Student: The target is hemerythrin from Clostridiaceae: MFRWDEVFSCKIARFDEQHRQLFLLANTLLDIIKSDQNADHYDEIVAALNALKDYTVHHFHAEESLMEQYGYPKLMSHRMQHKRFLAKVQEMLDQDVDQNQAEVSMELLTFLADWIQKHIMEVDSQYGAYLNDKGIY

The starting nanobody is: QVQLVESGGGLVQAGGSLRLSCAASGFTDDKHIMAWYRQAPGKEREWVAAINYGGSFIKYADSVKGRFTISRDNAKNTVYLQMNSLKPEDTAVYYCYVISFPGYWGQGTQVTVSA

Every structure here, and every gain, loss or lack of change, is a computational estimate rather than a measurement.

With residues numbered sequentially along each chain, what does K59R/S100I do to the nanobody?

Tutor: The modelled interaction gets much weaker, with no reliable placement on the target. In the starting binder, K59 in CDR2 hydrogen-bonds to the backbone of target E6, V7 and S9, while the backbone of S100 in CDR3 bonds to target Q117. Arginine's broader tip or isoleucine's branching could upset that geometry.

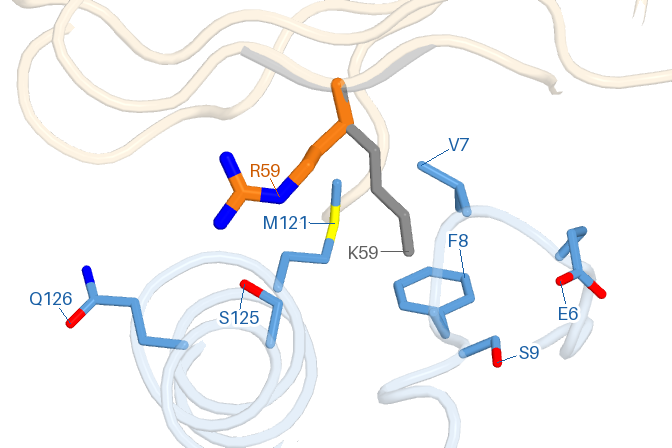
K59R is overlaid on the earlier pose near target E6, V7 and S9, with the old side chain gray, the new one orange and target residues blue. The close-ups each come from a single predicted structure, whose polar contacts are dashed; the discussion ignores those that don't recur across predictions.

Student: What about I33V/I99L?

Tutor: This pair greatly weakens the modelled interaction and leaves the pose uncertain. Binder I33 in CDR1 rests against target K118, M121 and E122, and I99 in CDR3 against target V7, F8, Q117 and M121. Both replacements remain hydrophobic, which suggests that size or shape matters in at least one position.

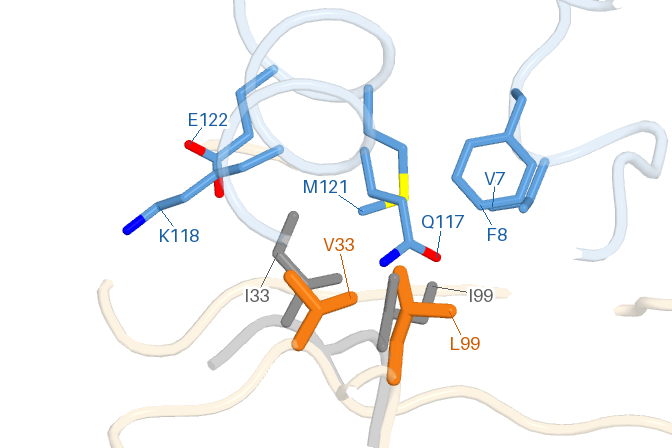
I33V/I99L is shown with target V7, F8, K118 and M121.

Student: How does F57Y/S100H compare?

Tutor: The modelled interaction stays about the same, so the starting design remains the running best. In CDR2, Y57 lies against target M121 as phenylalanine did, consistent with keeping the aromatic ring. Binder H100 meets target D114 in place of the backbone bond to target Q117, and the pose shifts without a clear benefit.

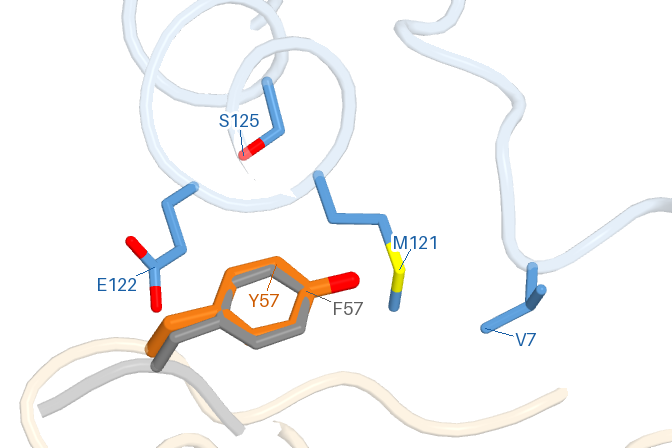
F57Y appears beside target M121, E122 and S125.

Student: What happens with I33D/F101Y?

Tutor: The predicted interaction becomes far weaker, and no convincing complex forms. Binder F101 in CDR3 sits in a largely hydrophobic patch of target F2, L30, L109, T110 and A113, where an added hydroxyl may be hard to bury. Aspartate at binder position 33 would also bring negative charge near target E122. Either could be responsible.

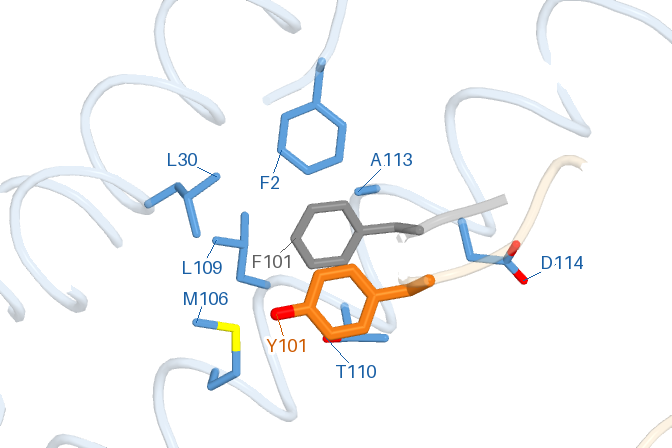
F101Y is overlaid on the earlier pose among target F2, L30, L109, T110 and A113.

Student: And N52Y/I99S?

Tutor: It is much weaker in the model, with no dependable pose. Binder N52 in CDR2 hydrogen-bonds to target E122, an arrangement that bulky tyrosine may not reproduce. Serine at position 99 also removes most of the hydrocarbon that meets target V7, F8 and M121.

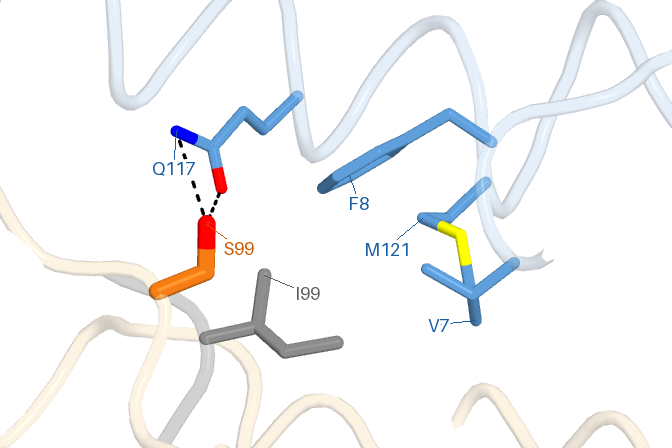
I99S is shown with target V7, F8, Q117 and M121.

Student: What comes of H32Y/S100D?

Tutor: The modelled interaction weakens sharply, and the binder's placement becomes unclear. Binder H32 in CDR1 only grazes target D114, while S100 bonds to target Q117. An aspartate near target D114 might be repelled, though the larger ring at binder position 32 could also interfere.

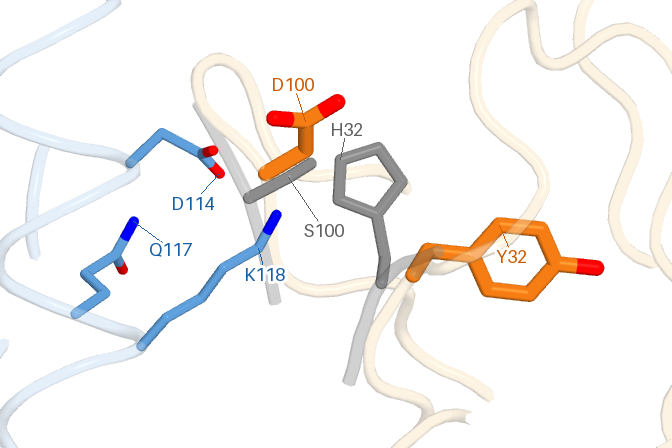
H32Y/S100D is overlaid on the earlier pose near target D114, Q117 and K118.

Student: How does I33L/A50P fare?

Tutor: The computed interaction is far weaker, with no trustworthy pose. Binder A50 in CDR2 lightly touches target V7 and M121. Proline there removes a backbone hydrogen-bond donor and might distort the strand, while leucine at position 33 may fit differently against target M121.

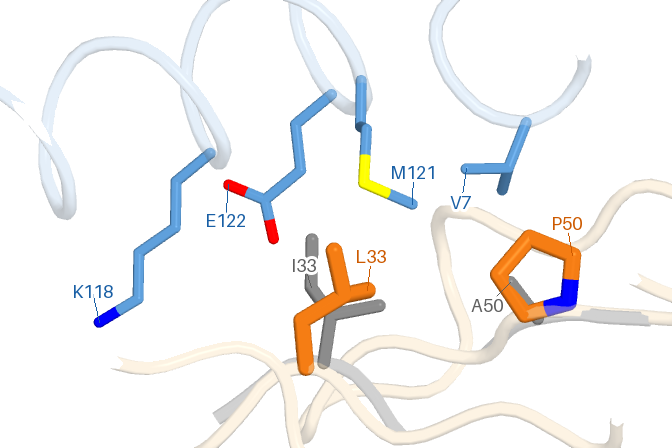
I33L/A50P is overlaid on the earlier pose beside target V7, K118, M121 and E122.

Student: What does D29F/I33Q do?

Tutor: The modelled interaction gets stronger, and this design becomes the running best. Binder Q33 keeps contact with target M121 but lacks isoleucine's packing against target K118 and E122. Position 29 in CDR1 has no consistent contact before or after. Elsewhere, binder F57 gains target S125 and binder I99 loses target V7. The interface may settle a little differently, but neither substitution can take the credit alone.

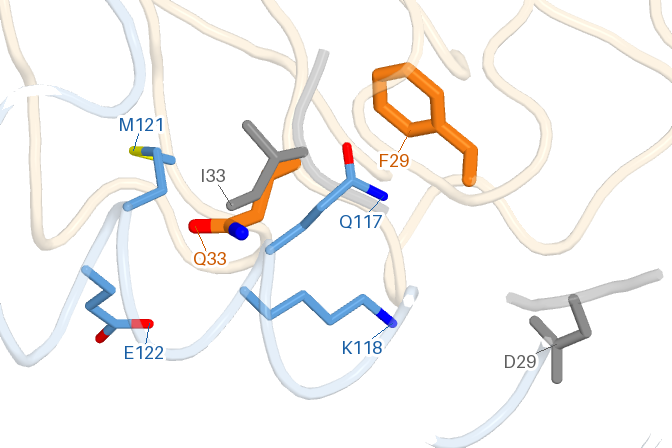
D29F/I33Q is shown with target K118, M121 and E122.

Student: With those two carried forward, what about S100H/F101I?

Tutor: That makes the modelled interaction much weaker, without a reliable pose. Histidine at position 100 is tolerated alongside F57Y in the starting design, so suspicion falls on F101I. Isoleucine probably cannot cover the patch around target F2 and A113 as a flat aromatic ring does.

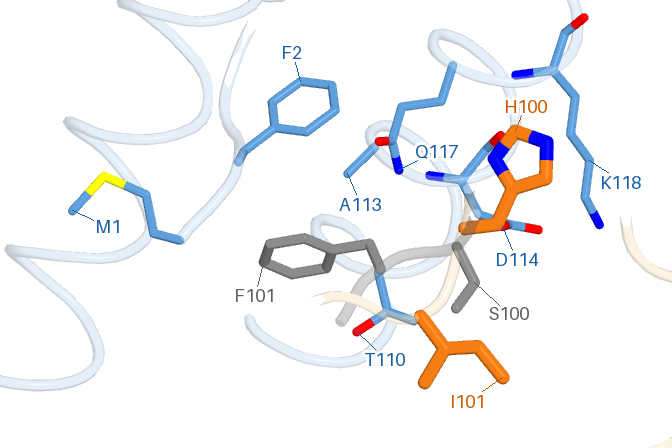
S100H/F101I is overlaid on the earlier pose near target F2, T110, A113 and Q117.

Student: What is the result of K31R/I99M?

Tutor: A far weaker modelled interaction, and no settled placement. Binder K31 in CDR1 only brushes target K118, whereas I99 nestles against target F8 and M121. Flexible methionine may replace that compact shape poorly. Designs with leucine or serine there also lose, though each carries a second substitution.

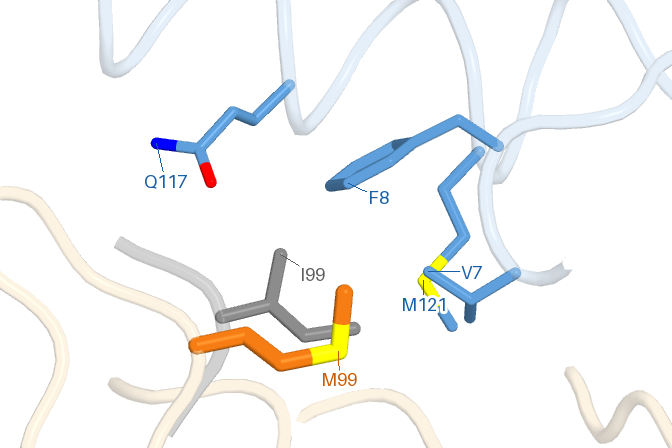
I99M appears among target V7, F8, Q117 and M121.

Student: How about H32N/Q33I?

Tutor: The predicted interaction weakens greatly, leaving the complex ill-defined. Binder H32 has no consistent contact in the running best, and Q33 lies against target M121. Isoleucine at position 33 supports a pose in the starting design, so the contacts alone do not explain this loss. Its fit may depend on the rest of CDR1.

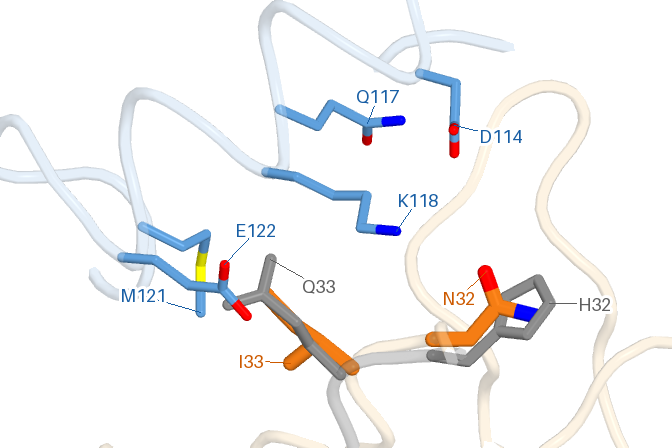
H32N/Q33I is shown with target D114, K118, M121 and E122.

Student: And K59R/S100N?

Tutor: The modelled interaction is again much weaker, with no credible pose. Binder K59 now hydrogen-bonds to target S125 and the backbone of target V7 and S9, and also leans on target M121. Both designs containing K59R lose heavily, hinting that positive charge alone is insufficient, but both also alter S100.

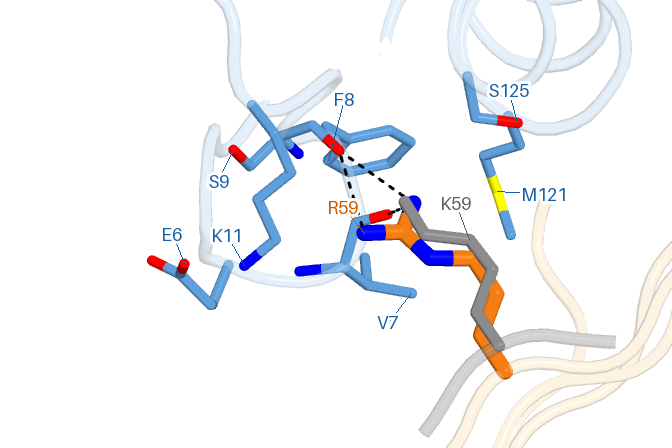
K59R appears near target V7, S9, M121 and S125.

Student: What happens with I51F/S100L?

Tutor: Modelled binding becomes far weaker, and the pose is unresolved. Binder I51 in CDR2 scarcely reaches target M121. S100 bonds to target Q117 through its backbone, which leucine could do in principle, but a larger side chain might change how the loop sits.

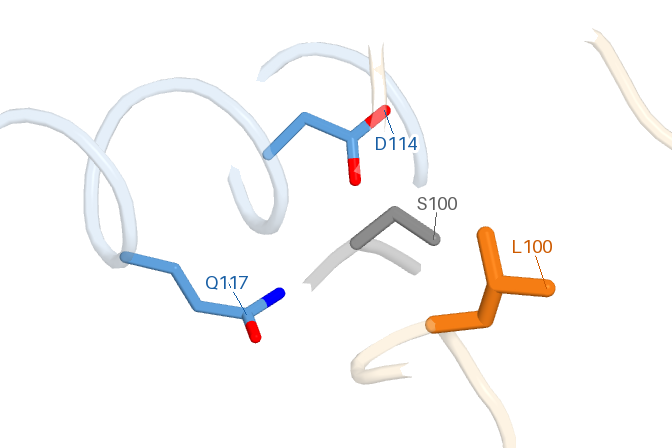
S100L is shown beside target D114 and Q117.

Student: What if the pair is I51F/S56K?

Tutor: The modelled interaction gets weaker, though less severely. Neither new CDR2 residue makes a consistent contact, and binder F57 loses its packing against target M121. That suggests an indirect effect, perhaps from phenylalanine reshaping the loop's support.

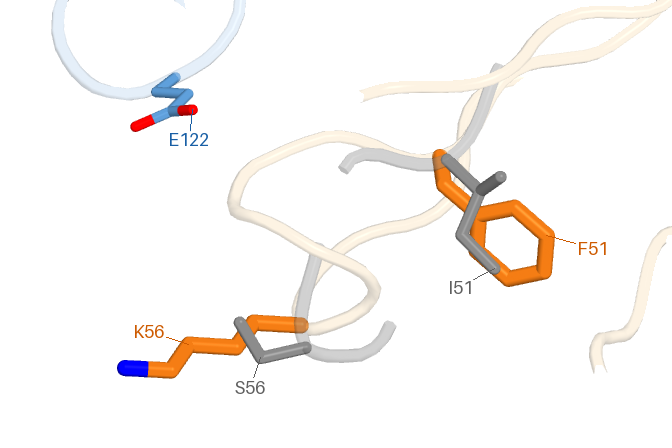
I51F/S56K is shown with target E122.

Student: How does K31Y/I51S/S100N turn out?

Tutor: Its computed interaction is much weaker, with no clear placement. Binder K31 and I51 make only glancing contacts, with target K118 and M121 respectively. Disturbing the bond from binder S100 to target Q117 is plausible, since the other S100N design also loses, but three simultaneous substitutions leave the cause open.

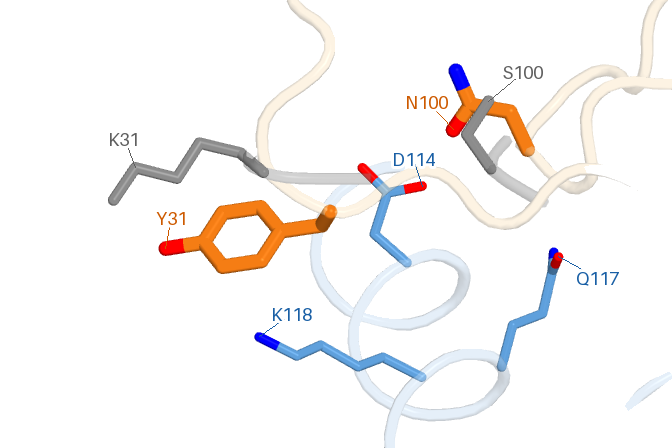
K31Y and S100N appear with target D114, Q117 and K118.

Student: What about Q33I/Y53W?

Tutor: The modelled interaction weakens by a wide margin, and no reliable pose emerges. Binder Y53 in CDR2 just reaches target E122, and tryptophan might crowd that edge. Replacing Q33 also alters the contact with target M121. Both designs that restore isoleucine lose, which favors glutamine in this background without proving the point.

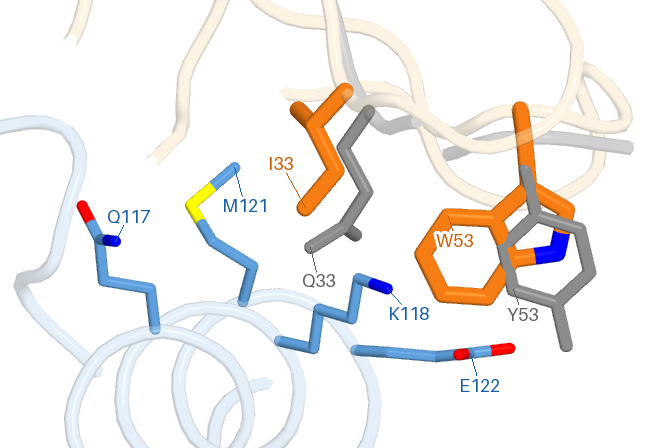
Q33I/Y53W is shown near target K118, M121 and E122.

Student: What does K31S/I51T/I58T give?

Tutor: A stronger modelled interaction, making this the running best. Binder S31 and T51 only skim target K118 and M121, like their predecessors, and position 58 in CDR2 still has no consistent contact. What is new is a hydrogen bond from binder Q33 to the backbone of target K118. The smaller polar side chains may let the loops settle into that bond, although their separate contributions are unknown.

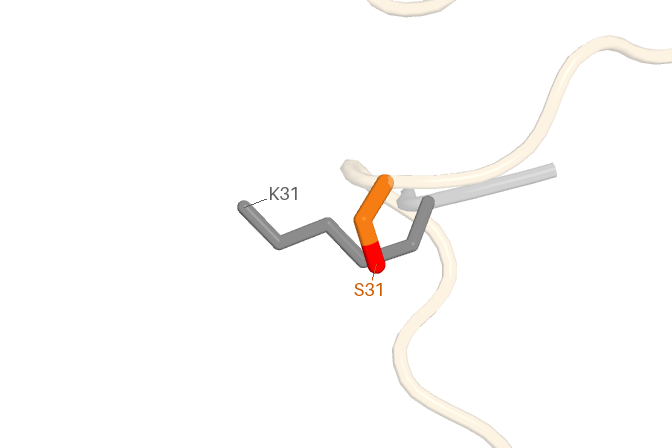
K31S is shown with no target residue close enough to draw.

Student: Building on that design, what does D30S/Y53D do?

Tutor: It strengthens the modelled interaction, so both substitutions are kept. The contacts do not explain why. Binder position 30 in CDR1 has no consistent contact either way, and Y53's packing against target K118 gives way to an aspartate near the like-charged target E122. That would normally be unfavorable, so it should not be read as the source of the gain.

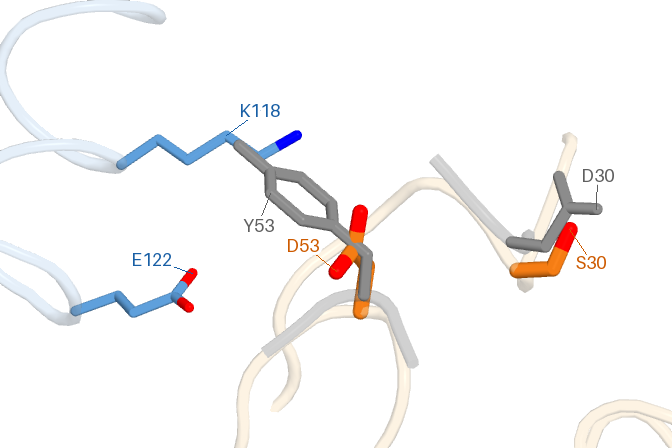
D30S/Y53D is shown with target K118 and E122.

Student: Which design is best overall?

Tutor: The one carrying D29F/D30S/K31S/I33Q/I51T/Y53D/I58T. Its modelled interaction is far stronger than the starting design's, and its interface is confidently predicted.

Its sequence is: QVQLVESGGGLVQAGGSLRLSCAASGFTFSSHQMAWYRQAPGKEREWVAATNDGGSFTKYADSVKGRFTISRDNAKNTVYLQMNSLKPEDTAVYYCYVISFPGYWGQGTQVTVSA

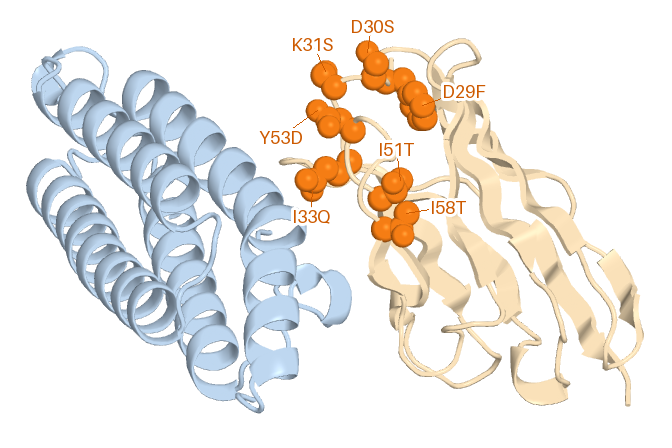
The whole final complex shows the target in pale blue and the binder in pale orange, with side chains that differ from the start as orange spheres.

Student: What does this target want from a binder?

Tutor: The predictions favor hydrophobic contacts of particular shapes, bordered by hydrogen bonds. In CDR3, that means phenylalanine at 101 against target F2, T110 and A113, isoleucine at 99 against target F8 and M121, and a small serine at 100 whose backbone bonds to target Q117.

Target M121 is the hub, also contacted by binder Q33, A50, F57 and K59. Around it, the models favor an aromatic ring at 57, glutamine at 33 bonding to the backbone of target K118, asparagine at 52 bonding to target E122, and lysine at 59 bonding to target V7, S9 and S125. The framework contributes too, though no substitution tests it: Y37 bonds to target D5, W47 covers target E6 and V7, and D62 forms a salt bridge with target K11.

The predictions argue against disturbing binder K59, I99 or F101, even conservatively, and against most replacements of S100, although these lessons all come from combined substitutions. They favor keeping that core intact while adjusting CDR1 and CDR2, mostly toward smaller or more polar side chains at the interface's edge.